The target is a DUF7736 domain-containing protein, with this sequence: MTSSRKEFPMATVLTVVTGTFLVPLQQVQDLVQHMTGGPVPPHLIRQASRACRDYLREQYGWMAGVSLNPDEEDSAKWLAYWEKERGATMGVPVMPQGRFVIADPIAEFAKAGGFGGDQ

The starting design is a 73-residue minibinder: SLFEKVKKKIERLKKRAEDAGLDEIKDNVEYYEAANEFIADEEDAVKEVNEALDHVEKILDKFKKLIEEKKKQ

Predicted starting complex, target first:
Amino acid sequence: MTSSRKEFPMATVLTVVTGTFLVPLQQVQDLVQHMTGGPVPPHLIRQASRACRDYLREQYGWMAGVSLNPDEEDSAKWLAYWEKERGATMGVPVMPQGRFVIADPIAEFAKAGGFGGDQ
Amino acid sequence: SLFEKVKKKIERLKKRAEDAGLDEIKDNVEYYEAANEFIADEEDAVKEVNEALDHVEKILDKFKKLIEEKKKQ
Repeated sequence: MTSSRKEFPMATVLTVVTGTFLVPLQQVQDLVQHMTGGPVPPHLIRQASRACRDYLREQYGWMAGVSLNPDEEDSAKWLAYWEKERGATMGVPVMPQGRFVIADPIAEFAKAGGFGGDQ
Repeated sequence: SLFEKVKKKIERLKKRAEDAGLDEIKDNVEYYEAANEFIADEEDAVKEVNEALDHVEKILDKFKKLIEEKKKQ
């Protein structure tokens, strides 16, 4: 059994963990496509990122306490601190199947009763 | 500029999602707004945001069509 770890910049990982952009969107897409094991349509990157965040926080205990408020902190200095503490890159695993399922947004809206209880 | 055109698209799509009561889609547009503001002048990054927003627009168009069909009942 082969572990499919791939190296990613810490800035990319911490963008997913905190929900605050430290890298361009394409790098977030690259990370979540690796972690989910398949293509992530552009309009689902946010949802994939949230699933990846939850998984990363479960796997790496130090990430559970990591947050960034860019209105109150210098994001560049905050990132430099974590890069010094944890590395400029890290190996990122692929998530187990089932941790993220691509959902049809129209079907999800219908299930929540958005069309008055119809399908 | 593309950046300014994308900012206008973001506001239009937020309003459409809000008017339709589609809170999850509105939140999704706000995510791409944050992505666009991060690297405001980098053309390739703005193009990626615009591509994501075009997909969101297609989803909103589908919702509009389905809502209009339900009103015909």

The binder meets the target mainly through its second and third helices. Helix 2 lies against the target's hydrophobic stretch from Phe21 to Leu25 and the segment from Pro42 to Arg46, which offers backbone hydrogen bonds and a positive charge. Helix 3 runs past the target's Gln26, Pro42 and His43 to a greasy patch around Ile106, Phe109 and Phe115.

All the structures and binding effects described here are computed predictions, not measurements. Each candidate adds binder mutations to the best design so far, called the baseline, and is compared with it.

Weaker or stronger: the binder with E48R and K62N? Neither, according to the prediction, so the starting design remains the baseline. On helix 3, Glu48 hydrogen-bonds to the backbone of the target's Gln26. The longer arginine bonds to target Gln26 and Gln29 and reaches Leu25 and Pro42, while the binder's Asn62 gives up lysine's contact with target Ile106. The gain and loss may cancel, or both may matter little.

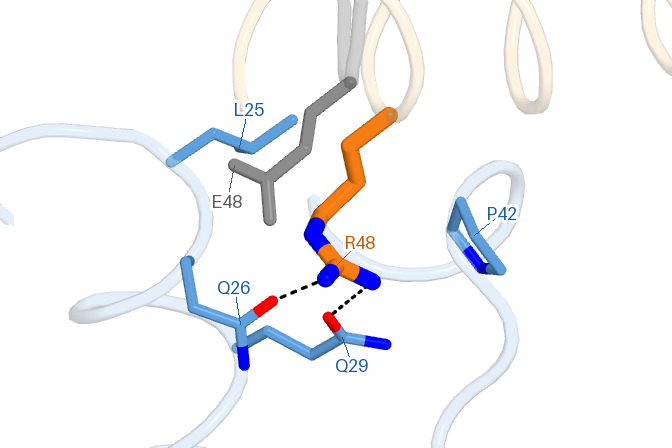
E48R, with the old side chain in gray, the new one in orange, and the target's Leu25, Gln26, Gln29 and Pro42 in blue. Here and below, any dashes link polar atoms that lie close in one sampled model; some don't hold up in repeat predictions, and the text doesn't count them.

Could Y31F and A34S weaken the interaction with the target? Unlikely; they are predicted to strengthen it, and this candidate becomes the baseline. On helix 2, Phe31 keeps tyrosine's contacts with the target's Phe21, Leu25, Ile45 and Arg46, and Ser34 rests against target Phe21 as alanine does. Nearby, the binder's Asp27 gains a salt bridge to target Arg50, while its Glu24 loses one to Arg46. The contacts do not clearly explain the improvement.

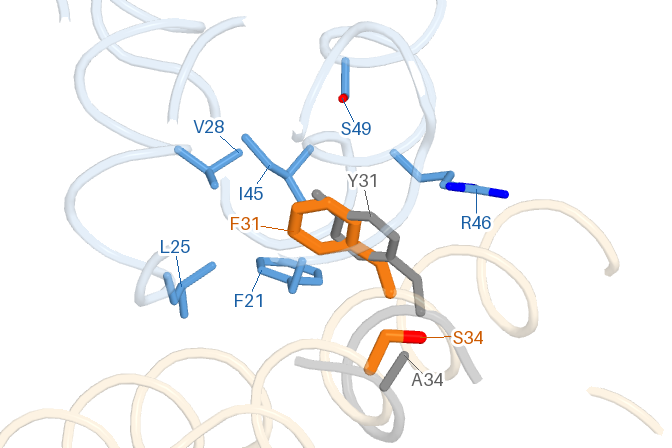
Y31F and A34S among the target's Phe21, Leu25, Ile45 and Arg46.

Do A20I and I67L do anything to binding at all? Not really; the computed effect is neutral, and neither is kept. Ile20, on helix 1, turns a glancing contact with the target's Phe109 into real packing, and Leu67, on helix 3, meets target Phe115 just as isoleucine does. The added hydrophobic contact brings no evident benefit.

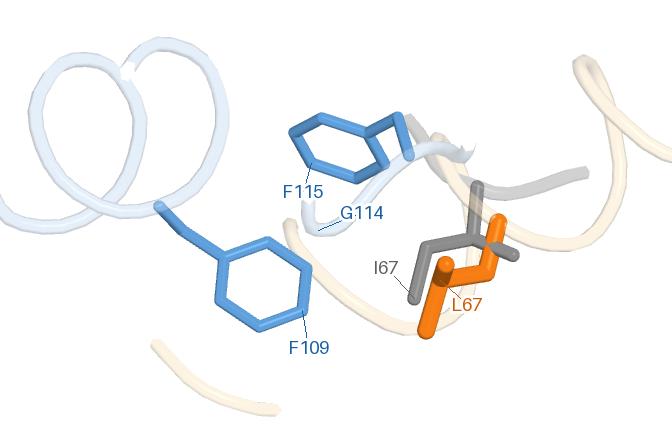
I67L beside the target's Phe109, Gly114 and Phe115.

Up, down, or flat: binding after F31E and H55E? Far down in the prediction, so the baseline stays. Glu31 keeps contact with the target's Arg46 but loses Phe21, Leu25 and Ile45. On helix 3, Glu55 still meets target Pro42 but neither touches nor hydrogen-bonds to His43. Putting a carboxylate where a ring covers hydrophobic surface is probably costly, though either mutation could contribute.

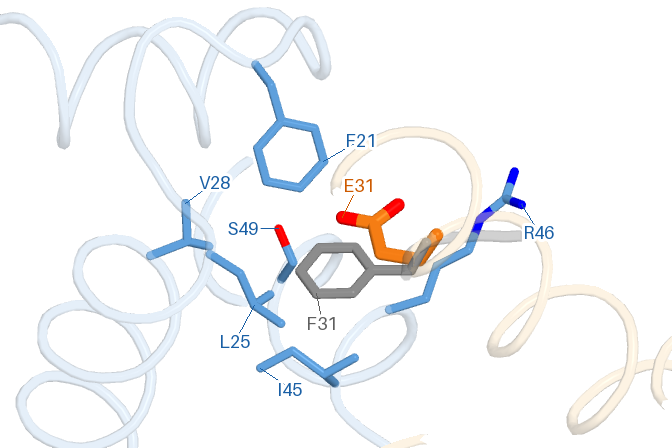
F31E with the target's Phe21, Leu25, Ile45 and Arg46.

Is the binder weaker or stronger with F31Y and I59V? Stronger, as modelled, and both mutations carry forward. The restored Tyr31 loses the target's Leu25 but hydrogen-bonds to Ser49, which phenylalanine's side chain cannot do. On helix 3, Val59 keeps target His43 and adds Ile106. Since swaps in both directions at position 31 appear in improved candidates, the hydroxyl alone cannot be given the credit.

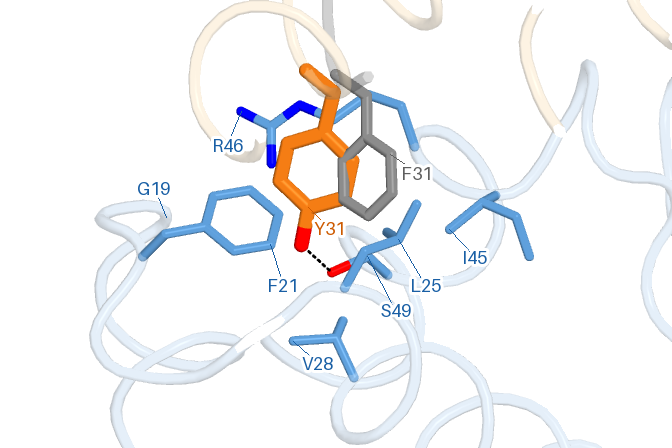
F31Y near the target's Phe21, Leu25, Ile45, Arg46 and Ser49.

Could V59H and I67Y weaken the interaction? Yes, the predicted loss is large, and both are dropped. His59 stays against the target's His43 but loses Ile106, while Tyr67 moves from target Phe109 to Phe115. The binder's loop residue Leu22 also trades target Pro105 and Ile106 for Phe109. The bulkier rings may disturb how helix 3 sits on this patch.

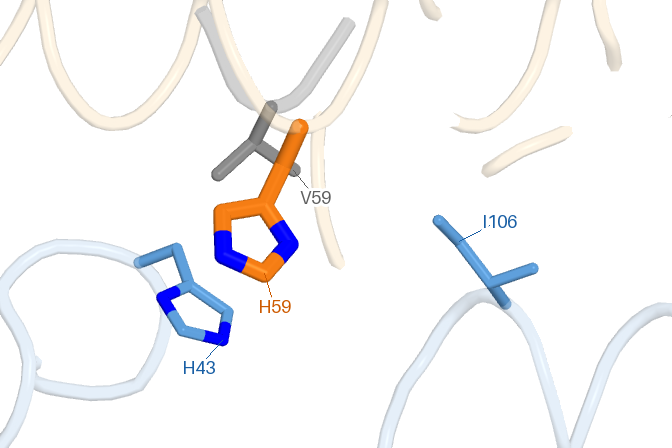
V59H next to the target's His43 and Ile106.

Do E48A and K71V change binding at all? Not appreciably in the prediction, and the baseline is unchanged. In this baseline Glu48 only grazes the target's Gln26, and alanine has no lasting contact. Position 71, near the end of helix 3, has no regular partner as either lysine or valine. There seems to be little to lose at either place.

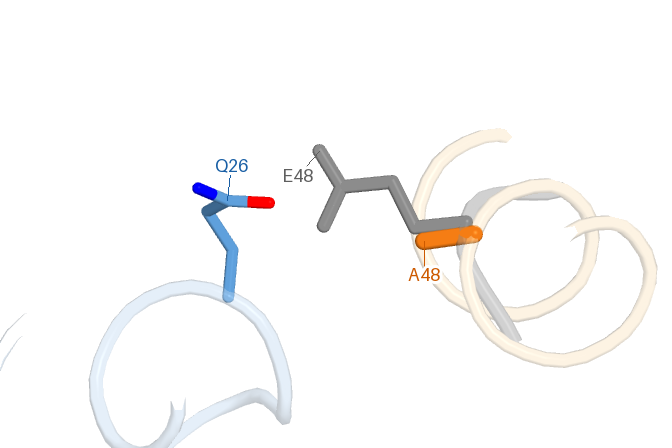
E48A beside the target's Gln26.

Does binding go up, go down, or stay flat after I25T and Y31F? It is predicted to go down, so the pair is set aside. Ile25, on helix 2, spans the target's His43, Pro105 and Ile106, and the smaller, more polar threonine holds none of them. Phe31 loses the hydrogen bond to target Ser49 but regains Leu25. Because phenylalanine has already served in an improved candidate, I25T is the likelier cause.

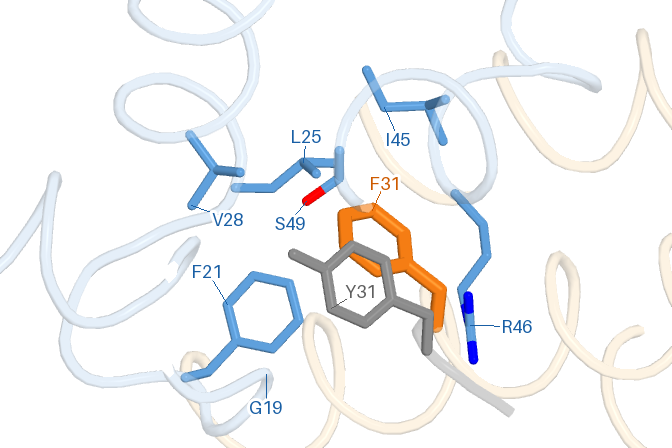
Y31F among the target's Phe21, Leu25, Ile45, Arg46 and Ser49.

Weaker or stronger: the candidate with I39S and I67Q? Much stronger, by prediction, and it becomes the baseline. Ser39, on helix 2, largely withdraws from the target's Pro24, while Gln67 keeps isoleucine's contact with target Phe109. Elsewhere, the binder's Tyr31 now reaches target Val28. Polar side chains may suit these spots at the ends of the interface, but the contacts do not account for so large a gain.

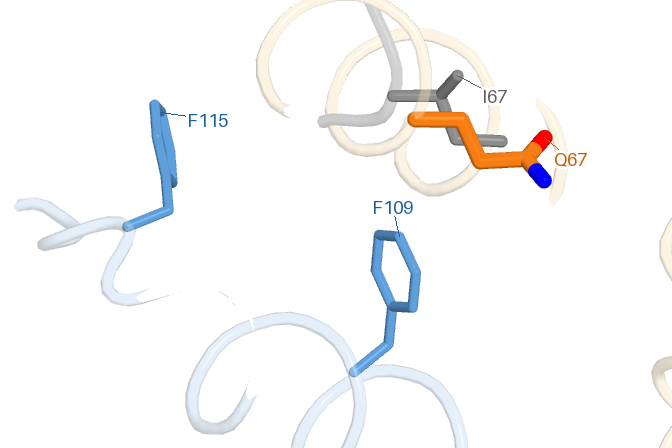
I67Q with the target's Phe109 and Phe115.

Might F38I and F63Q loosen the hold on the target? Yes, they are expected to weaken it greatly, and neither is kept. On helix 2, Phe38 lies along the target loop from Phe21 to Pro24, whereas isoleucine reaches only Phe21 and Val23. On helix 3, Phe63 covers target Ile106 and Phe109, whereas glutamine merely brushes Phe115. The binder also shifts on the target, suggesting that one or both rings help seat it.

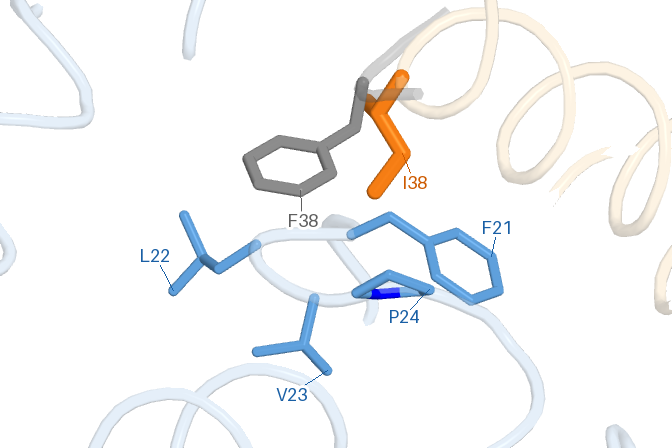
F38I against the target's Phe21, Leu22, Val23 and Pro24.

Do V49W and K70I do anything to binding? Yes, they weaken it sharply in the prediction, so the baseline stands. On helix 3, Trp49 keeps the target's Leu25 and adds Phe21, while Ile70 keeps target Phe109 but loses Gly113. The binder's Ile25, Asn28 and Tyr31 lose their contacts with target His43, Leu44 and Val28, respectively. Perhaps the large indole gains its contact by crowding helix 2.

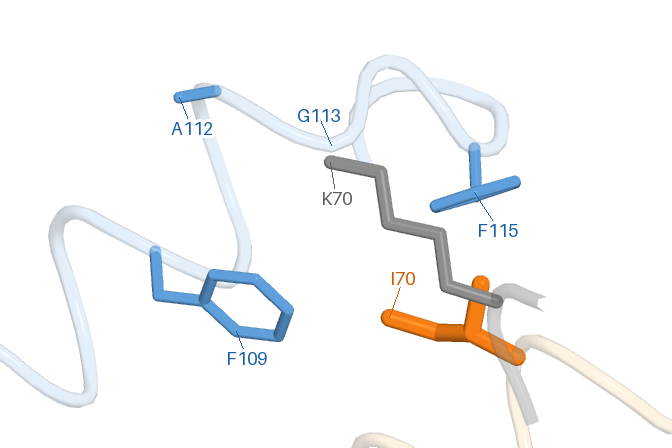
K70I near the target's Phe109, Ala112, Gly113 and Phe115.

Up, down, or flat: binding after I25S and Q73S? Down, as computed, and the pair is discarded. Like threonine, serine at position 25 lets go of the target's His43, Pro105 and Ile106. The binder's terminal Gln73 has only a faint contact with target Phe115 to lose. Both candidates that shrink Ile25 therefore suggest that this spot needs hydrophobic reach.

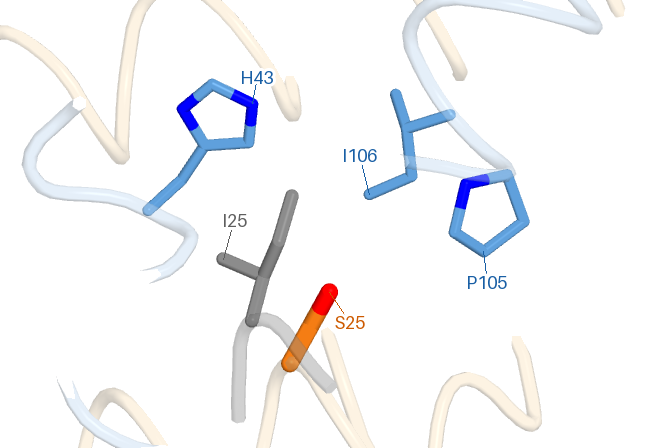
I25S with the target's His43, Pro105 and Ile106.

Do Y31D and Y32G make the binder weaker or stronger? Far weaker in predicted binding, so neither carries forward. Asp31 forms a salt bridge with the target's Arg46 but abandons Phe21, Val28, Ile45 and Ser49. Gly32 loses tyrosine's packing against target Leu25, Pro42 and Ile45, along with its hydrogen bond to the Pro42 backbone. Glycine may also destabilize helix 2, and the new charge pair apparently cannot make up for these losses.

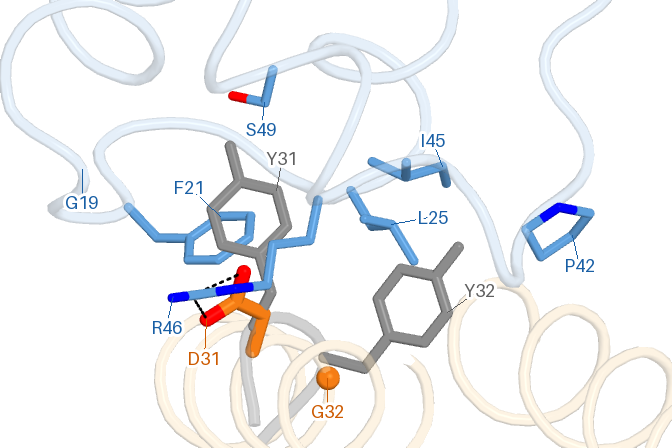
Y31D and Y32G among the target's Phe21, Leu25, Pro42, Ile45, Arg46 and Ser49.

Could V56E and E69M weaken the interaction? Yes, that is the prediction, and the baseline is retained. Val56, on helix 3, sits against the target's His43, which glutamate hardly reaches, while Met69 loses only a marginal contact with target Phe115. The binder shifts, and its Ile25 also leaves target His43. A charge in place of the snug valine is the more plausible cause.

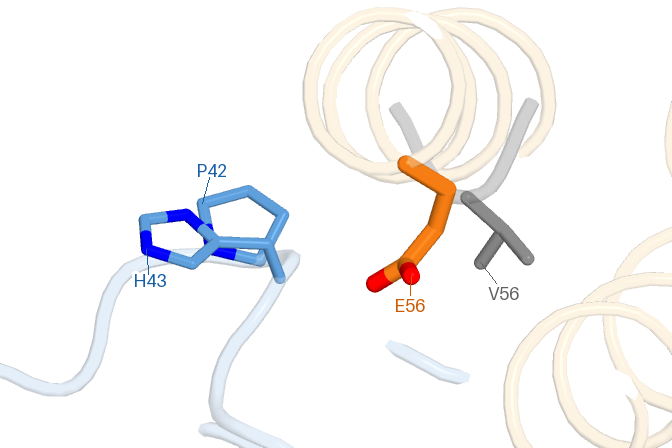
V56E beside the target's Pro42 and His43.

Do A35Y and F38Q have any effect on binding? Yes, they are predicted to weaken it, and both are left behind. On helix 2, Tyr35 adds packing against the target's Pro24 and Leu25 and a hydrogen bond to the Leu25 backbone. Gln38 bonds to the backbone of target Phe21 but loses Leu22, Val23 and Pro24. The binder's Tyr31 and Tyr32 also lose some packing, so the new bonds seem a poor exchange for the original fit.

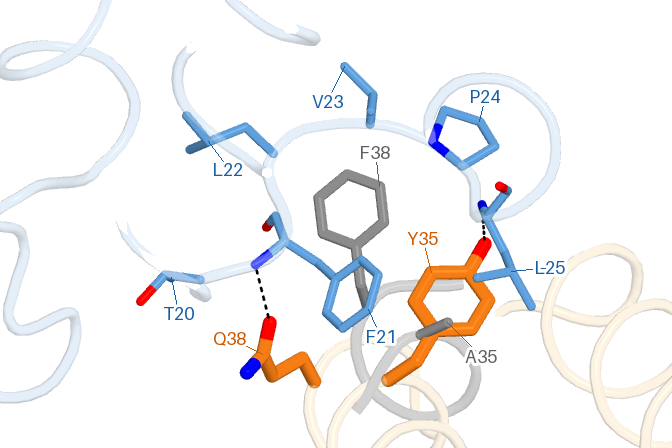
F38Q and A35Y along the target's stretch from Thr20 to Leu25.

Where does binding go after V59E and L66Y: up, down, or nowhere? It stays about flat in the prediction, so the baseline holds. Glu59 keeps the target's His43, loses Ile106 and comes close to the like charge of Asp104. Further along helix 3, Tyr66 keeps target Phe109 and Ala110 and adds Ile106 and Phe115. Its broader packing may offset a penalty from the glutamate, though neither mutation is tested alone.

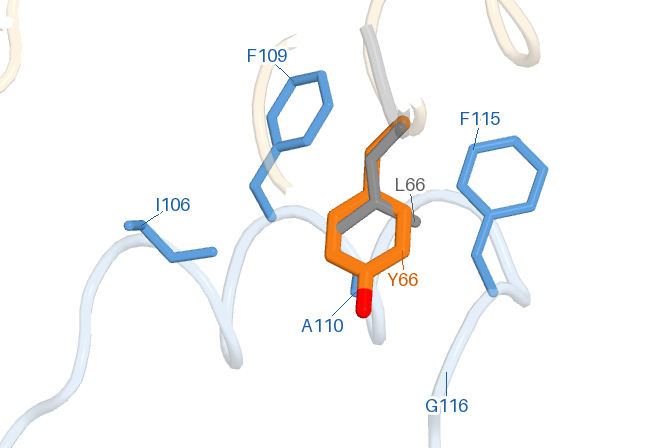
L66Y with the target's Ile106, Phe109, Ala110 and Phe115.

Weaker or stronger: the binder with Y31T and Q73T? Weaker, as modelled, and the candidate is passed over. Thr31 still meets the target's Phe21 but falls short of Val28, Ile45, Arg46 and Ser49. The binder's Glu24 and Asp27 also lose their salt bridges to target Arg50. Thr73 merely skims target Gly116 in place of Phe115, so the missing ring probably matters more.

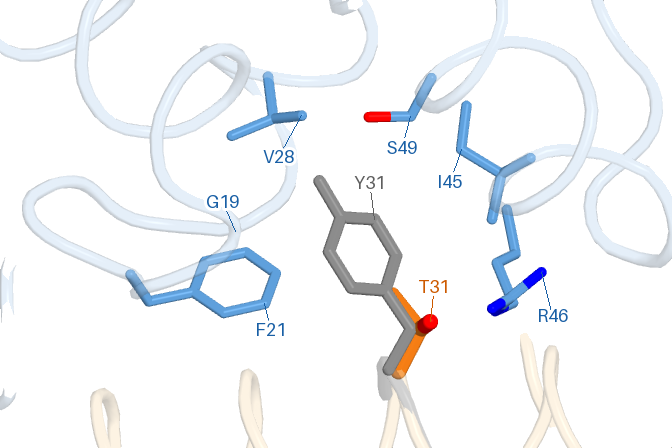
Y31T near the target's Phe21, Val28, Ile45, Arg46 and Ser49.

Could Y31S and A35P weaken the interaction with the target? Yes, the prediction is far poorer, and neither is adopted. In the baseline, Tyr31 and Ala35 both rest against the target's Phe21. This candidate cannot be placed reliably on the target, so its contacts are unknown. Serine removes the ring and proline tends to break a helix, and either could undermine the binding face of helix 2.

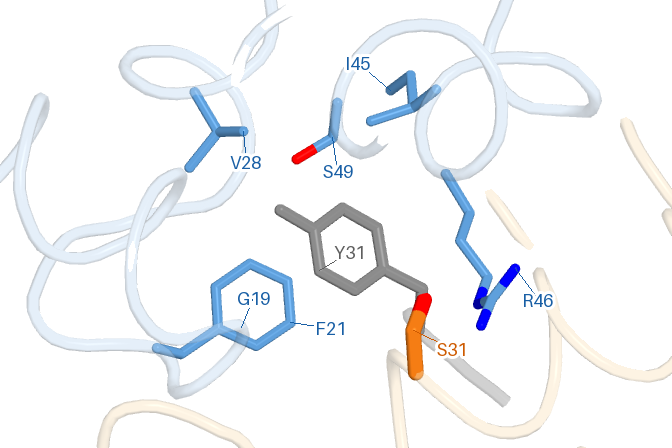
Y31S with the target's Phe21, Val28, Ile45, Arg46 and Ser49.

Do F38L and S39Q do anything to binding at all? Yes, computed binding weakens, and the baseline stays. Leu38 holds only the target's Phe21, giving up Leu22, Val23 and Pro24. Gln39 settles against target Pro24, while the binder's Tyr31 loses target Val28. Leucine, like isoleucine, covers less of the loop than phenylalanine, suggesting that hydrophobicity alone is not enough at position 38.

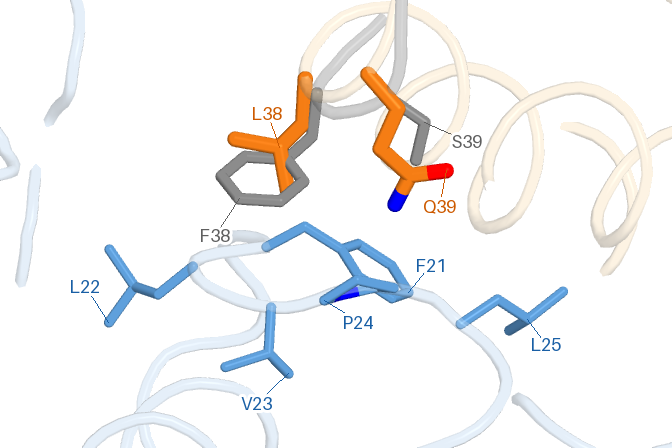
F38L and S39Q against the target's stretch from Phe21 to Leu25.

The best design overall carries A34S, I39S, I59V and I67Q. It is predicted to bind far better than the starting design, and its interface is modelled with confidence.

Its sequence is: SLFEKVKKKIERLKKRAEDAGLDEIKDNVEYYESANEFSADEEDAVKEVNEALDHVEKVLDKFKKLQEEKKKQ

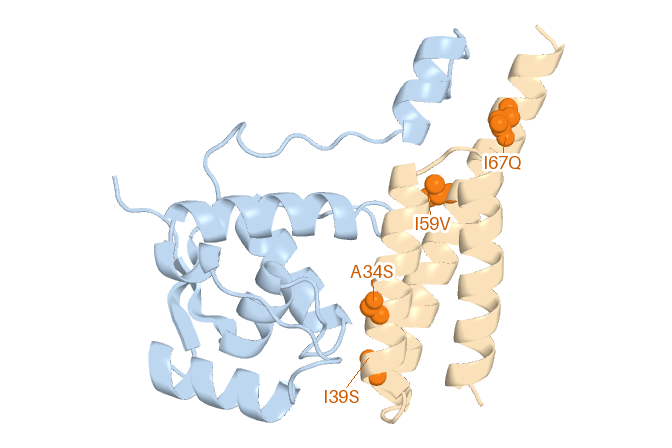
The whole final complex, with the target in pale blue, the binder in pale orange, and the side chains that differ from the start as orange spheres.

What, then, does this target want from a binder? Because the mutations come in pairs, lessons about single positions are inferences, but the predictions favor an aromatic face on helix 2. That means a ring at 31 against the target's Phe21, Ile45 and Arg46, with tyrosine also bonding to Ser49; tyrosine at 32 against target Leu25 and Pro42; and phenylalanine at 38 along the target's Phe21 to Pro24 loop. Alongside these, the binder's hydrophobic Ile25 links target His43 to Pro105 and Ile106, its Asn28 hydrogen-bonds to the target backbone, and its acidic Glu24 and Asp27 pair with target Arg50.

On helix 3, the predictions favor compact valines at 49, 56 and 59, with phenylalanine at 63 over the target's Ile106 and Phe109. Serine at 39 and glutamine at 67 are favored together, while binder positions 20, 48, 62 and 71 appear tolerant. The predictions disfavor replacing the interface rings with smaller or charged side chains, making position 25 small and polar, adding bulky rings at 49 or 59 or a charge at 56, and putting glycine or proline into helix 2. In these candidates, a new hydrogen bond or salt bridge does not rescue predicted binding once aromatic packing is lost.